Nanobody design against a Nocardioides enoyl-CoA hydratase/isomerase family protein

Target sequence: MTADTGELTHLRLERPSDGVVLLTLDNPDQRNAMSDEMTASWVRAVDQLAGDRSVRAVVVTGEGSAFTSGGQLDWLASEPDASVDALRDRMLPFYRAWLSIRRLEVPTIAAVNGPAIGAGLCLALACDMRCSRSKAPRWASPSPSSACTRAWPAPSSCPRWSATPPPATSS

Starting nanobody, numbered sequentially along the chain: QVQLQESGGGLVQPGGSLRLSCAASGTIGDSYEYGWYRQAPGKERELVASILYNGKTSYAESVEGRFTISRDNVKNTLYLQMNSLKPEDTAMYYCRDWQNRSWGQGTQVTVSS

A model of the two together, with the target as the first chain:
């Protein structure tokens, strides 16, 4: 752990070999749900990695049985009359935070160890490559197999977020 | 591009208070989290406080109860209220927008009798 990231919560950053960084989503009791704390830790970790010239590749995986169950969307259901703009204003910072991994200029690999649901699928798609224990990605098939690919189907809810430029930079 | 400018530092006696400000030139983005770091001479930068887009805050143990981070969404200005200052709070203080990847020049806080 480095002082520049502060304390990481629900996220581990490890350097298993020279030039390789492993980011582990580490909230397994909640199937690695993207809590506020995990999301903040993610933003800080990615920022550190973007400035670290010793990094050659970044691998992302989940602790335990899932990759990630995605965002904690139950709070969206509590506001059934919210305007589209209000919902967008709440969701946009969340997705921009997770998509910040696209700012890394080294290969990023999602090691999809189990289900990748909702925003978790979007995270896996934001990485350069995706690997699983099956020939079909686990998010797309119940059959166990292992495969690595650069091409996955993009759900309509993900690609629009990734195409929106950040307000302060082009990325 | 966004440039961050810290202000409000100075010399203060132990037990005193200061309020730091962080203003951006240009458009402040909708980042998920903003924070304050400090760096004492010969030490690494330390995250002391952070605030999420929804107002939830977090503090280092060394400053909890004494420092308060806040954000004025209308002015897009980040604040750090520092109370009950101690000599060990002496440091250069920096604001951070992790998604914008910029550091400001910092503002010096010196706590001495």
């Amino acid at each position: 752990m480095t002082a520049d990231t502060g304390e990481l919560t629900h996220l581990r950053l490890e350097r298993p070999s020279d030039g390789v960084v492993l980011l582990t989503l580490d909230n397994p009791d909640q199937r690695n749900a993207m809590s506020d704390e995990m999301t903040a830790s993610w933003v800080r970790a990615v920022d550190q990695l973007a400035g670290d010239r010793s990094v050659r590749a970044v691998v992302v995986t989940g602790e335990g049985s899932a990759f990630t169950s995605g965002g904690q969307l139950d709070w969206l259901a509590s506001e059934p009359d919210a305007s589209v703009d209000a919902l967008r204003d709440r969701m946009l910072p969340f997705y921009r935070a997770w998509l910040s991994i696209r700012r890394l200029e080294v290969p990023t690999i999602a090691a999809v160890n189990g289900p990748a649901i909702g925003a978790g699928l979007c995270l896996a798609l934001a990485c350069d490559m995706r690997c699983s224990r099956s020939k079909a990605p686990r998010w797309a098939s119940p059959s166990p197999s292992s495969a690595c690919t650069r091409a996955w189907p993009a759900p309509s809810s993900c690609p629009r977020w990734s195409a929106t430029p950040p307000p302060a930079t082009s990325s | 591009q966004v440039q961050l400018q810290e202000s409000g530092g100075g010399l203060v006696q132990p037990g005193g208070s200061l309020r730091l400000s962080c203003a951006a030139s240009g458009t402040i983005g909708d980042s998920y989290e903003y924070g304050w770091y400090r760096q004492a001479p010969g030490k690494e930068r330390e995250l002391v406080a952070s605030i999420l887009y929804n107002g939830k805050t977090s503090y280092a143990e060394s400053v909890e109860g004494r420092f308060t981070i806040s954000r004025d969404n209308v002015k897009n200005t980040l604040y750090l209220q520092m109370n009950s200052l101690k000599p060990e709070d002496t440091a250069m203080y920096y604001c951070r927008d992790w998604q914008n990847r910029s550091w400001g020049q910092g503002t010096q806080v010196t706590v001495s009798s």

Every structure and binding outcome here is predicted by computation rather than measured.

1. The binder's Y32, in CDR1, hydrogen-bonds to target D36 and rests against T39, A40, P93, F94 and A97. Its K56 (CDR2) and R96 (CDR3) form salt bridges with target E37 and D47. Is a mutant combining Y32H, K56E and R96I likely to gain or lose affinity? It is predicted to lose a great deal, with no reliable docking. Removing both bridging charges and making position 32 more polar could all contribute.

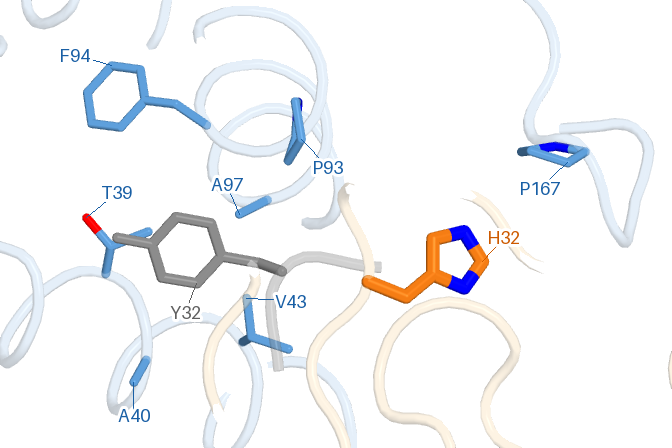
Y32H overlaid on the incumbent's pose near target T39, A40, P93 and F94, with the old side chain gray, the new one orange and target residues blue. Each close-up shows one of several predicted models, with close polar atoms joined by dashes; the description keeps to bonds found in a majority of the models.

2. Beside the binder's Y32, E33 touches target A40 and forms a salt bridge with R44. Would Y32F with E33M make binding worse or better? Better, by prediction, and this mutant becomes the incumbent. F32 keeps most of the tyrosine's packing, M33 touches target A40, V43 and R44, and binder Y53 now hydrogen-bonds to target D36. This largely nonpolar helical surface may favor hydrophobic side chains, though neither mutation can be credited alone.

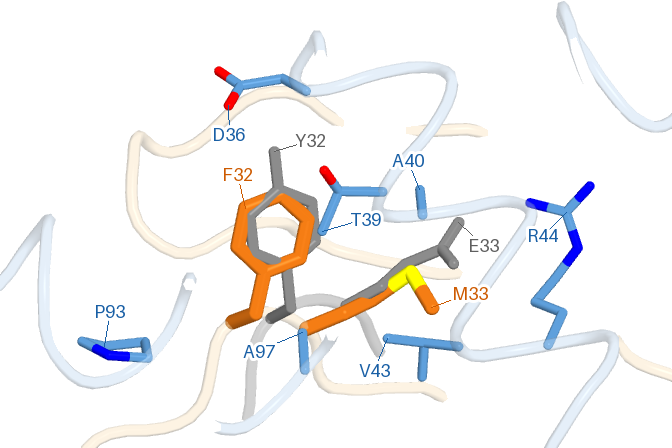
Y32F and E33M near target D36, A40, V43 and R44.

3. The binder's F32 lies against target D36, T39, A40, P93 and A97. Which should bind more tightly, the F32L mutant or the incumbent? The incumbent, by a wide predicted margin. The mutant finds no dependable placement. Leucine is hydrophobic too, so shape probably matters here.

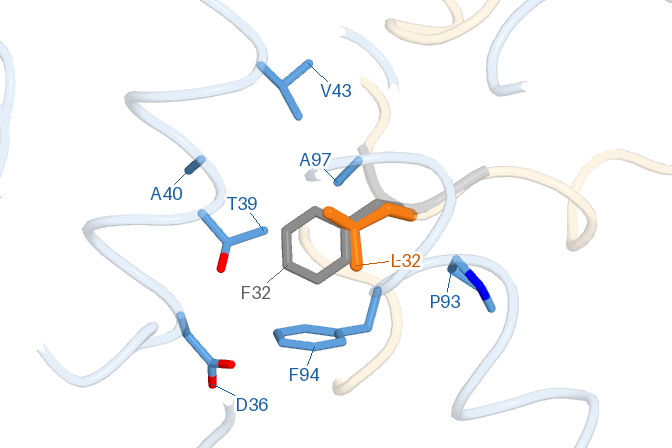
F32L near target T39, A40, P93 and A97.

4. In CDR2, the binder's Y53 hydrogen-bonds to target D36 and touches R90. Is Y53L positive, negative or null for affinity? Negative, the prediction says. L53 contacts target R90 and P93 but leaves D36. The missing ring or hydroxyl could be responsible.

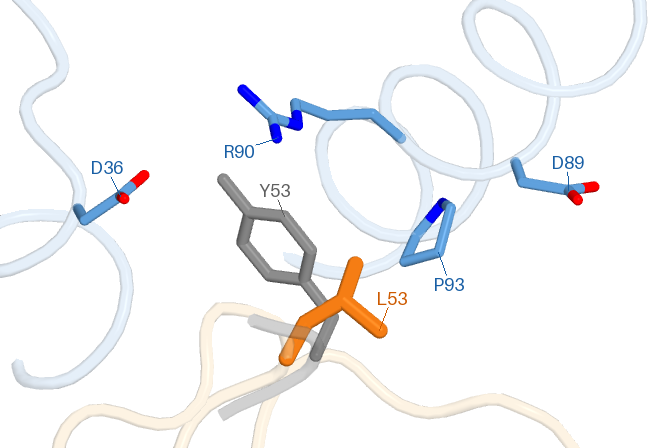
Y53L near target D36, R90 and P93.

5. Suppose Y53D replaces that same tyrosine between target D36 and R90. What happens to binding? It is expected to weaken sharply, and no convincing complex emerges. Aspartate removes the ring and brings a negative charge toward target D36, which may outweigh any attraction to R90.

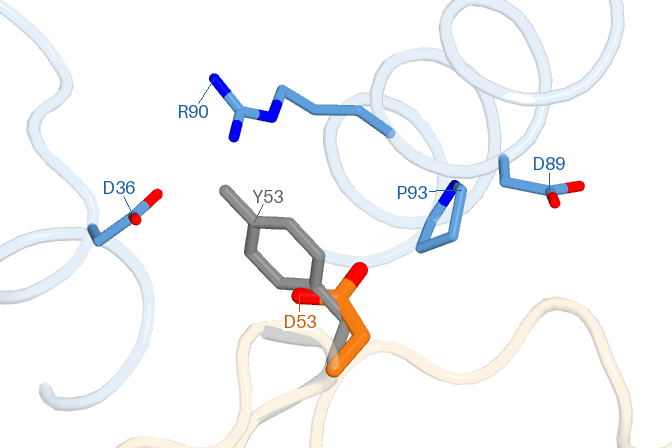
Y53D overlaid on the incumbent's pose near target D36, D89, R90 and P93.

6. The binder's R96 pairs with target D47 but also sits near the positive target R103. Is R96P likely to gain or lose affinity? It is likely to lose affinity. Proline makes no lasting target contact, and the binder shifts position. Losing the link to D47 and constraining the backbone are both plausible causes.

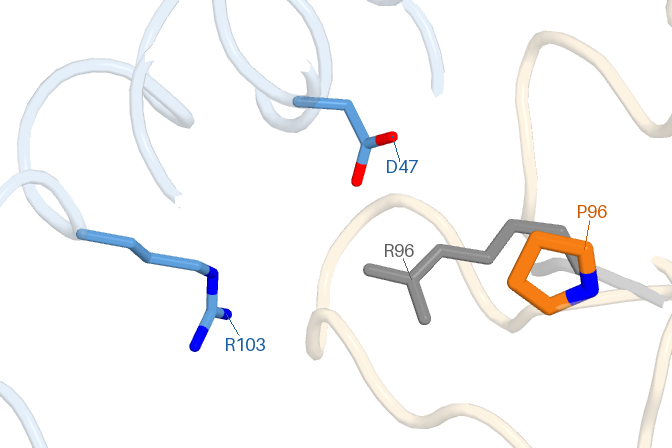
R96P near target D47 and R103.

7. In CDR3, the binder's W98 touches target V43 and hydrogen-bonds to D47, while its backbone bonds to R103. Would W98Y make binding worse or better? Predicted binding is better, and Y98 is carried forward. Tyrosine gives up the D47 hydrogen bond but contacts target V43, R44 and D47 and keeps the backbone bond. The smaller ring may fit this helix more comfortably.

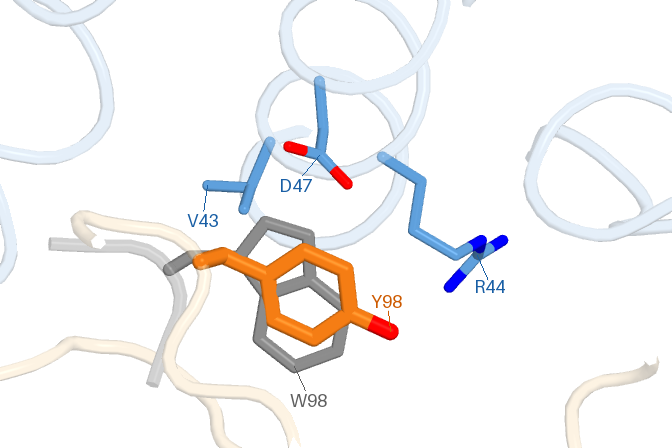
W98Y near target V43, R44 and D47.

8. R96Y replaces the binder arginine that bridges to target D47 near R103. Which should bind more tightly, mutant or incumbent? Neither; their predictions look equivalent, so arginine stays. Y96 hydrogen-bonds to D47 and leans against it, while binder R101 gains a bond to that residue's backbone. Unlike proline, tyrosine still engages D47, which suggests that a neutral partner can suffice.

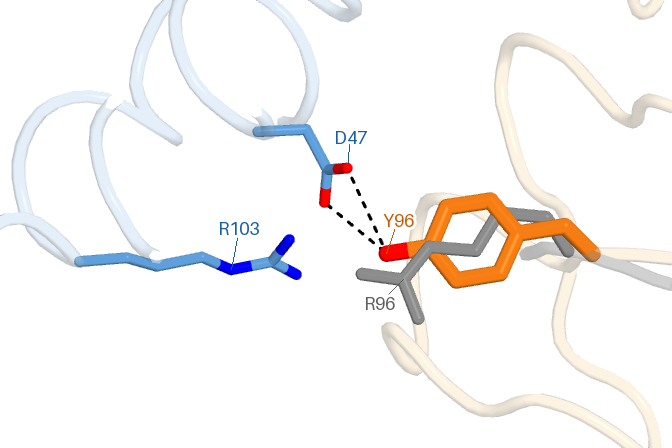
R96Y near target D47 and R103.

9. The binder's S31 grazes target P93, its N54 hydrogen-bonds to target D36, and its K56 pairs with target E37. Are S31D, N54G and K56R together positive, negative or null for affinity? Strongly negative, most likely, as the mutant cannot be docked with confidence. Glycine cannot make the side-chain bond, and aspartate adds charge beside a nonpolar patch, but the effects cannot be separated.

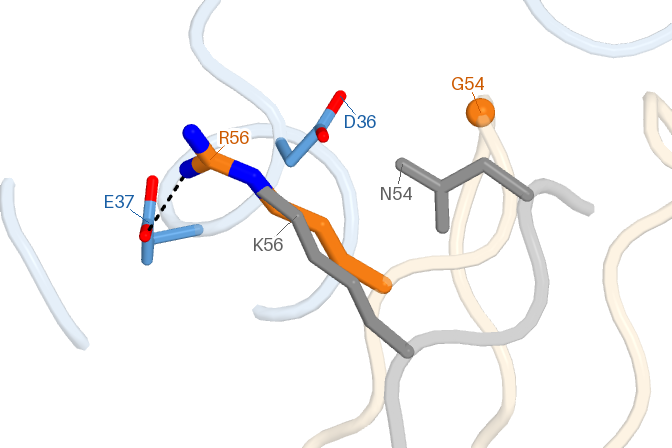
K56R and N54G near target D36 and E37.

10. The binder's F32 covers target D36, T39, A40, P93 and A97, and M33 touches target A40, V43 and R44. What happens if F32V and M33Y are introduced together? Binding probably weakens. V32 now touches target V43, P93, R96 and A97, while Y33 keeps methionine's partners and adds a hydrogen bond to R44. Binder Y53 moves from target D36 to P93 and F94. Either size change could be the cost.

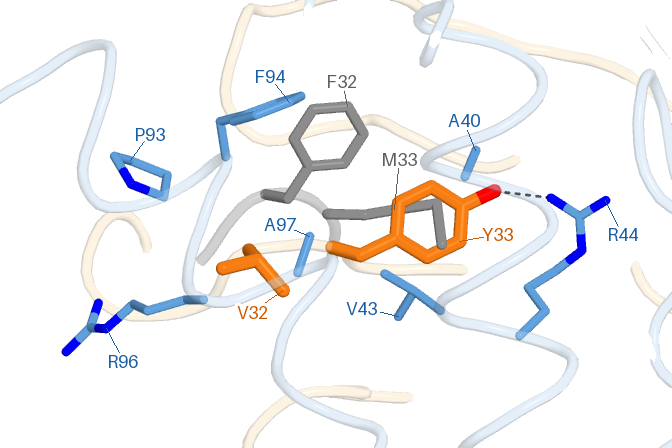
F32V and M33Y near target V43, R44, P93 and A97.

11. The binder's Y98 spans target V43, R44 and D47, with a backbone bond to R103. Is Y98D likely to gain or lose affinity? A loss is predicted. D98 only brushes V43, and new polar contacts elsewhere apparently fail to compensate. Aspartate is probably too short to replace the ring's packing, and it shares the charge of target D47.

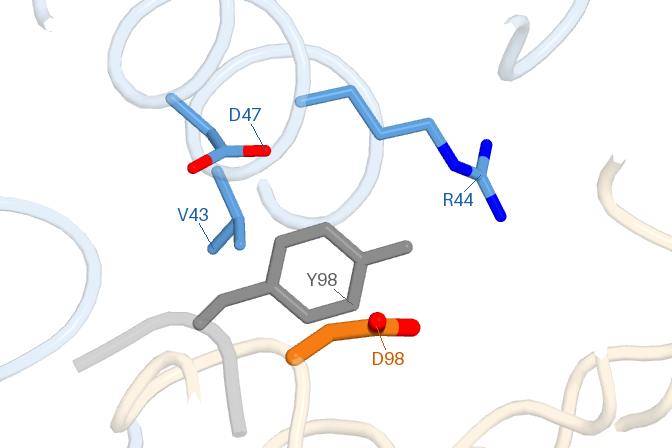
Y98D near target V43, R44 and D47.

12. Would M33Y alone, replacing the methionine against target A40, V43 and R44, make binding worse or better? Worse, according to the prediction. Y33 keeps all three partners and adds a hydrogen bond to R44, so the contacts do not explain the decline. Flexible methionine may simply fit better. This mutation could account for the setback in trial 10.

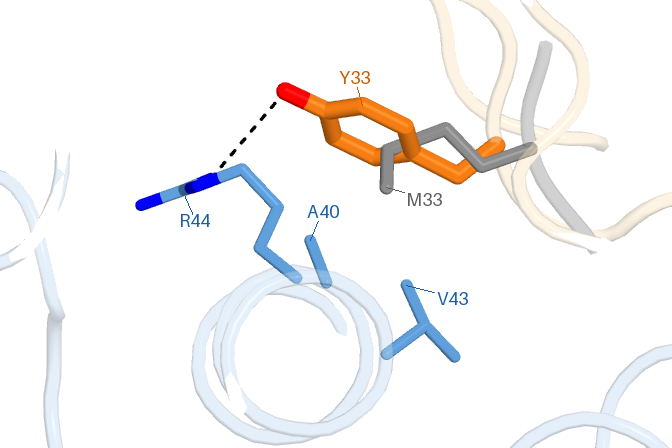
M33Y near target A40, V43 and R44.

13. Y53W replaces the binder tyrosine that touches and hydrogen-bonds to target D36. Which should bind more tightly, mutant or incumbent? Neither is predicted to lead, and tyrosine stays. W53 leaves D36 and rests on target R90. Given the leucine and aspartate results, an aromatic ring seems to matter more than that hydrogen bond.

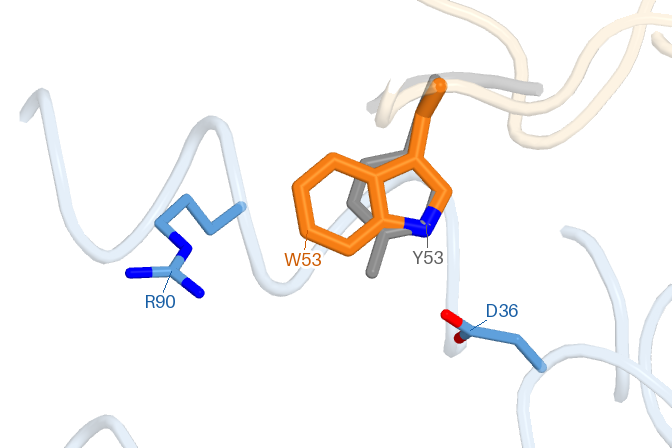
Y53W near target D36 and R90.

14. The binder's G29 (CDR1) and S58 (CDR2) make no consistent target contact, while F32 touches target D36, T39, A40, P93 and A97. Are G29T, F32I and S58H together positive, negative or null for affinity? Strongly positive, by prediction, and all three join the incumbent. T29 still has no stable partner, I32 settles against target V43, R96 and A97, and H58 reaches target E7 and R44. The binder's framework residues Y37 and L47 hydrogen-bond to target D4, while its Y53 leaves target D36. A reseated position 32 and wider contact with the target's N-terminal loop may both help, but no mutation is isolated.

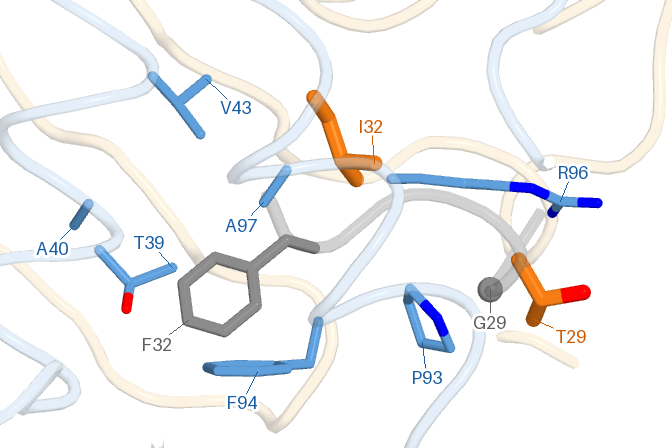
F32I and G29T near target V43, P93, R96 and A97.

15. The binder's I32 sits against target V43, R96 and A97, and its Y53 now lies on target P93 and F94. What happens if I32V and Y53K are introduced together? Binding is expected to fall steeply, with no trustworthy binding arrangement. Valine still allowed docking in trial 10, so suspicion falls on lysine, a charge facing nonpolar residues, although valine may contribute.

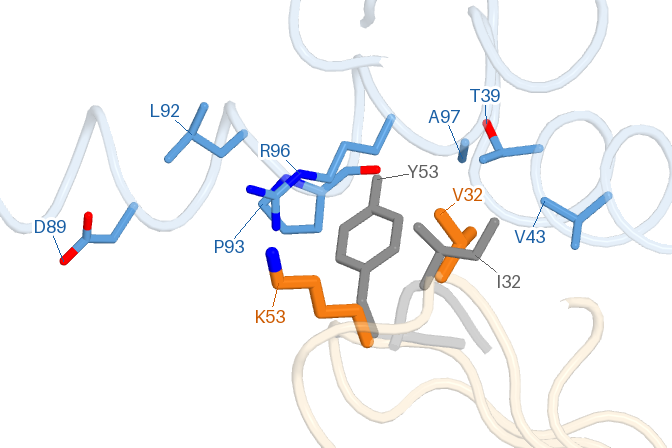
I32V and Y53K overlaid on the incumbent's pose near target V43, P93, R96 and A97.

The best design is the mutant from trial 14, carrying G29T, Y32I, E33M, S58H and W98Y relative to the start. It is predicted to bind far better than the starting nanobody, with a confidently modelled interface.

Final sequence: QVQLQESGGGLVQPGGSLRLSCAASGTITDSIMYGWYRQAPGKERELVASILYNGKTHYAESVEGRFTISRDNVKNTLYLQMNSLKPEDTAMYYCRDYQNRSWGQGTQVTVSS

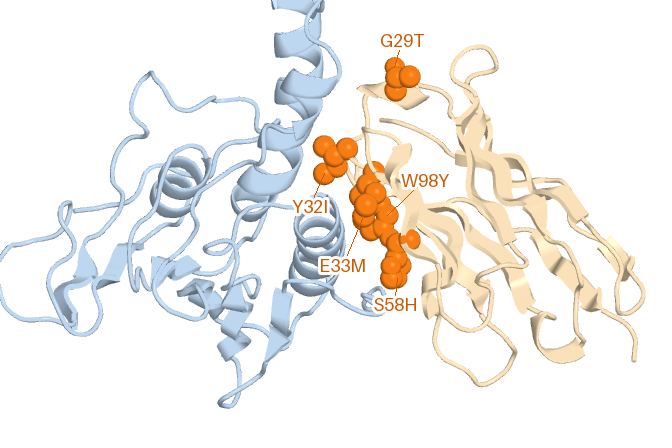
The final complex, with the target pale blue, the binder pale orange and side chains that differ from the start as orange spheres.

For this target, the predictions favor a hydrophobic center on the helical surface around V43 and A97. Binder position 32 needs a well-fitting nonpolar side chain: isoleucine and phenylalanine appear in improved designs, whereas leucine fares badly. At 33, methionine is preferred to tyrosine. Aromatic rings are favored at binder position 53, near target P93 and F94, and at 98, where tyrosine lies along target V43, R44 and D47.

Around that center, the favored design makes polar contacts. Binder position 96 should engage target D47, through arginine or tyrosine. Binder N54 bonds to target D36, while binder H58 and the framework reach the target's N-terminal loop, though their individual value is untested. The predictions argue against proline at binder position 96, aspartate at 53 or 98, and leucine or probably lysine at 53. They also caution against trading a good fit for an extra hydrogen bond.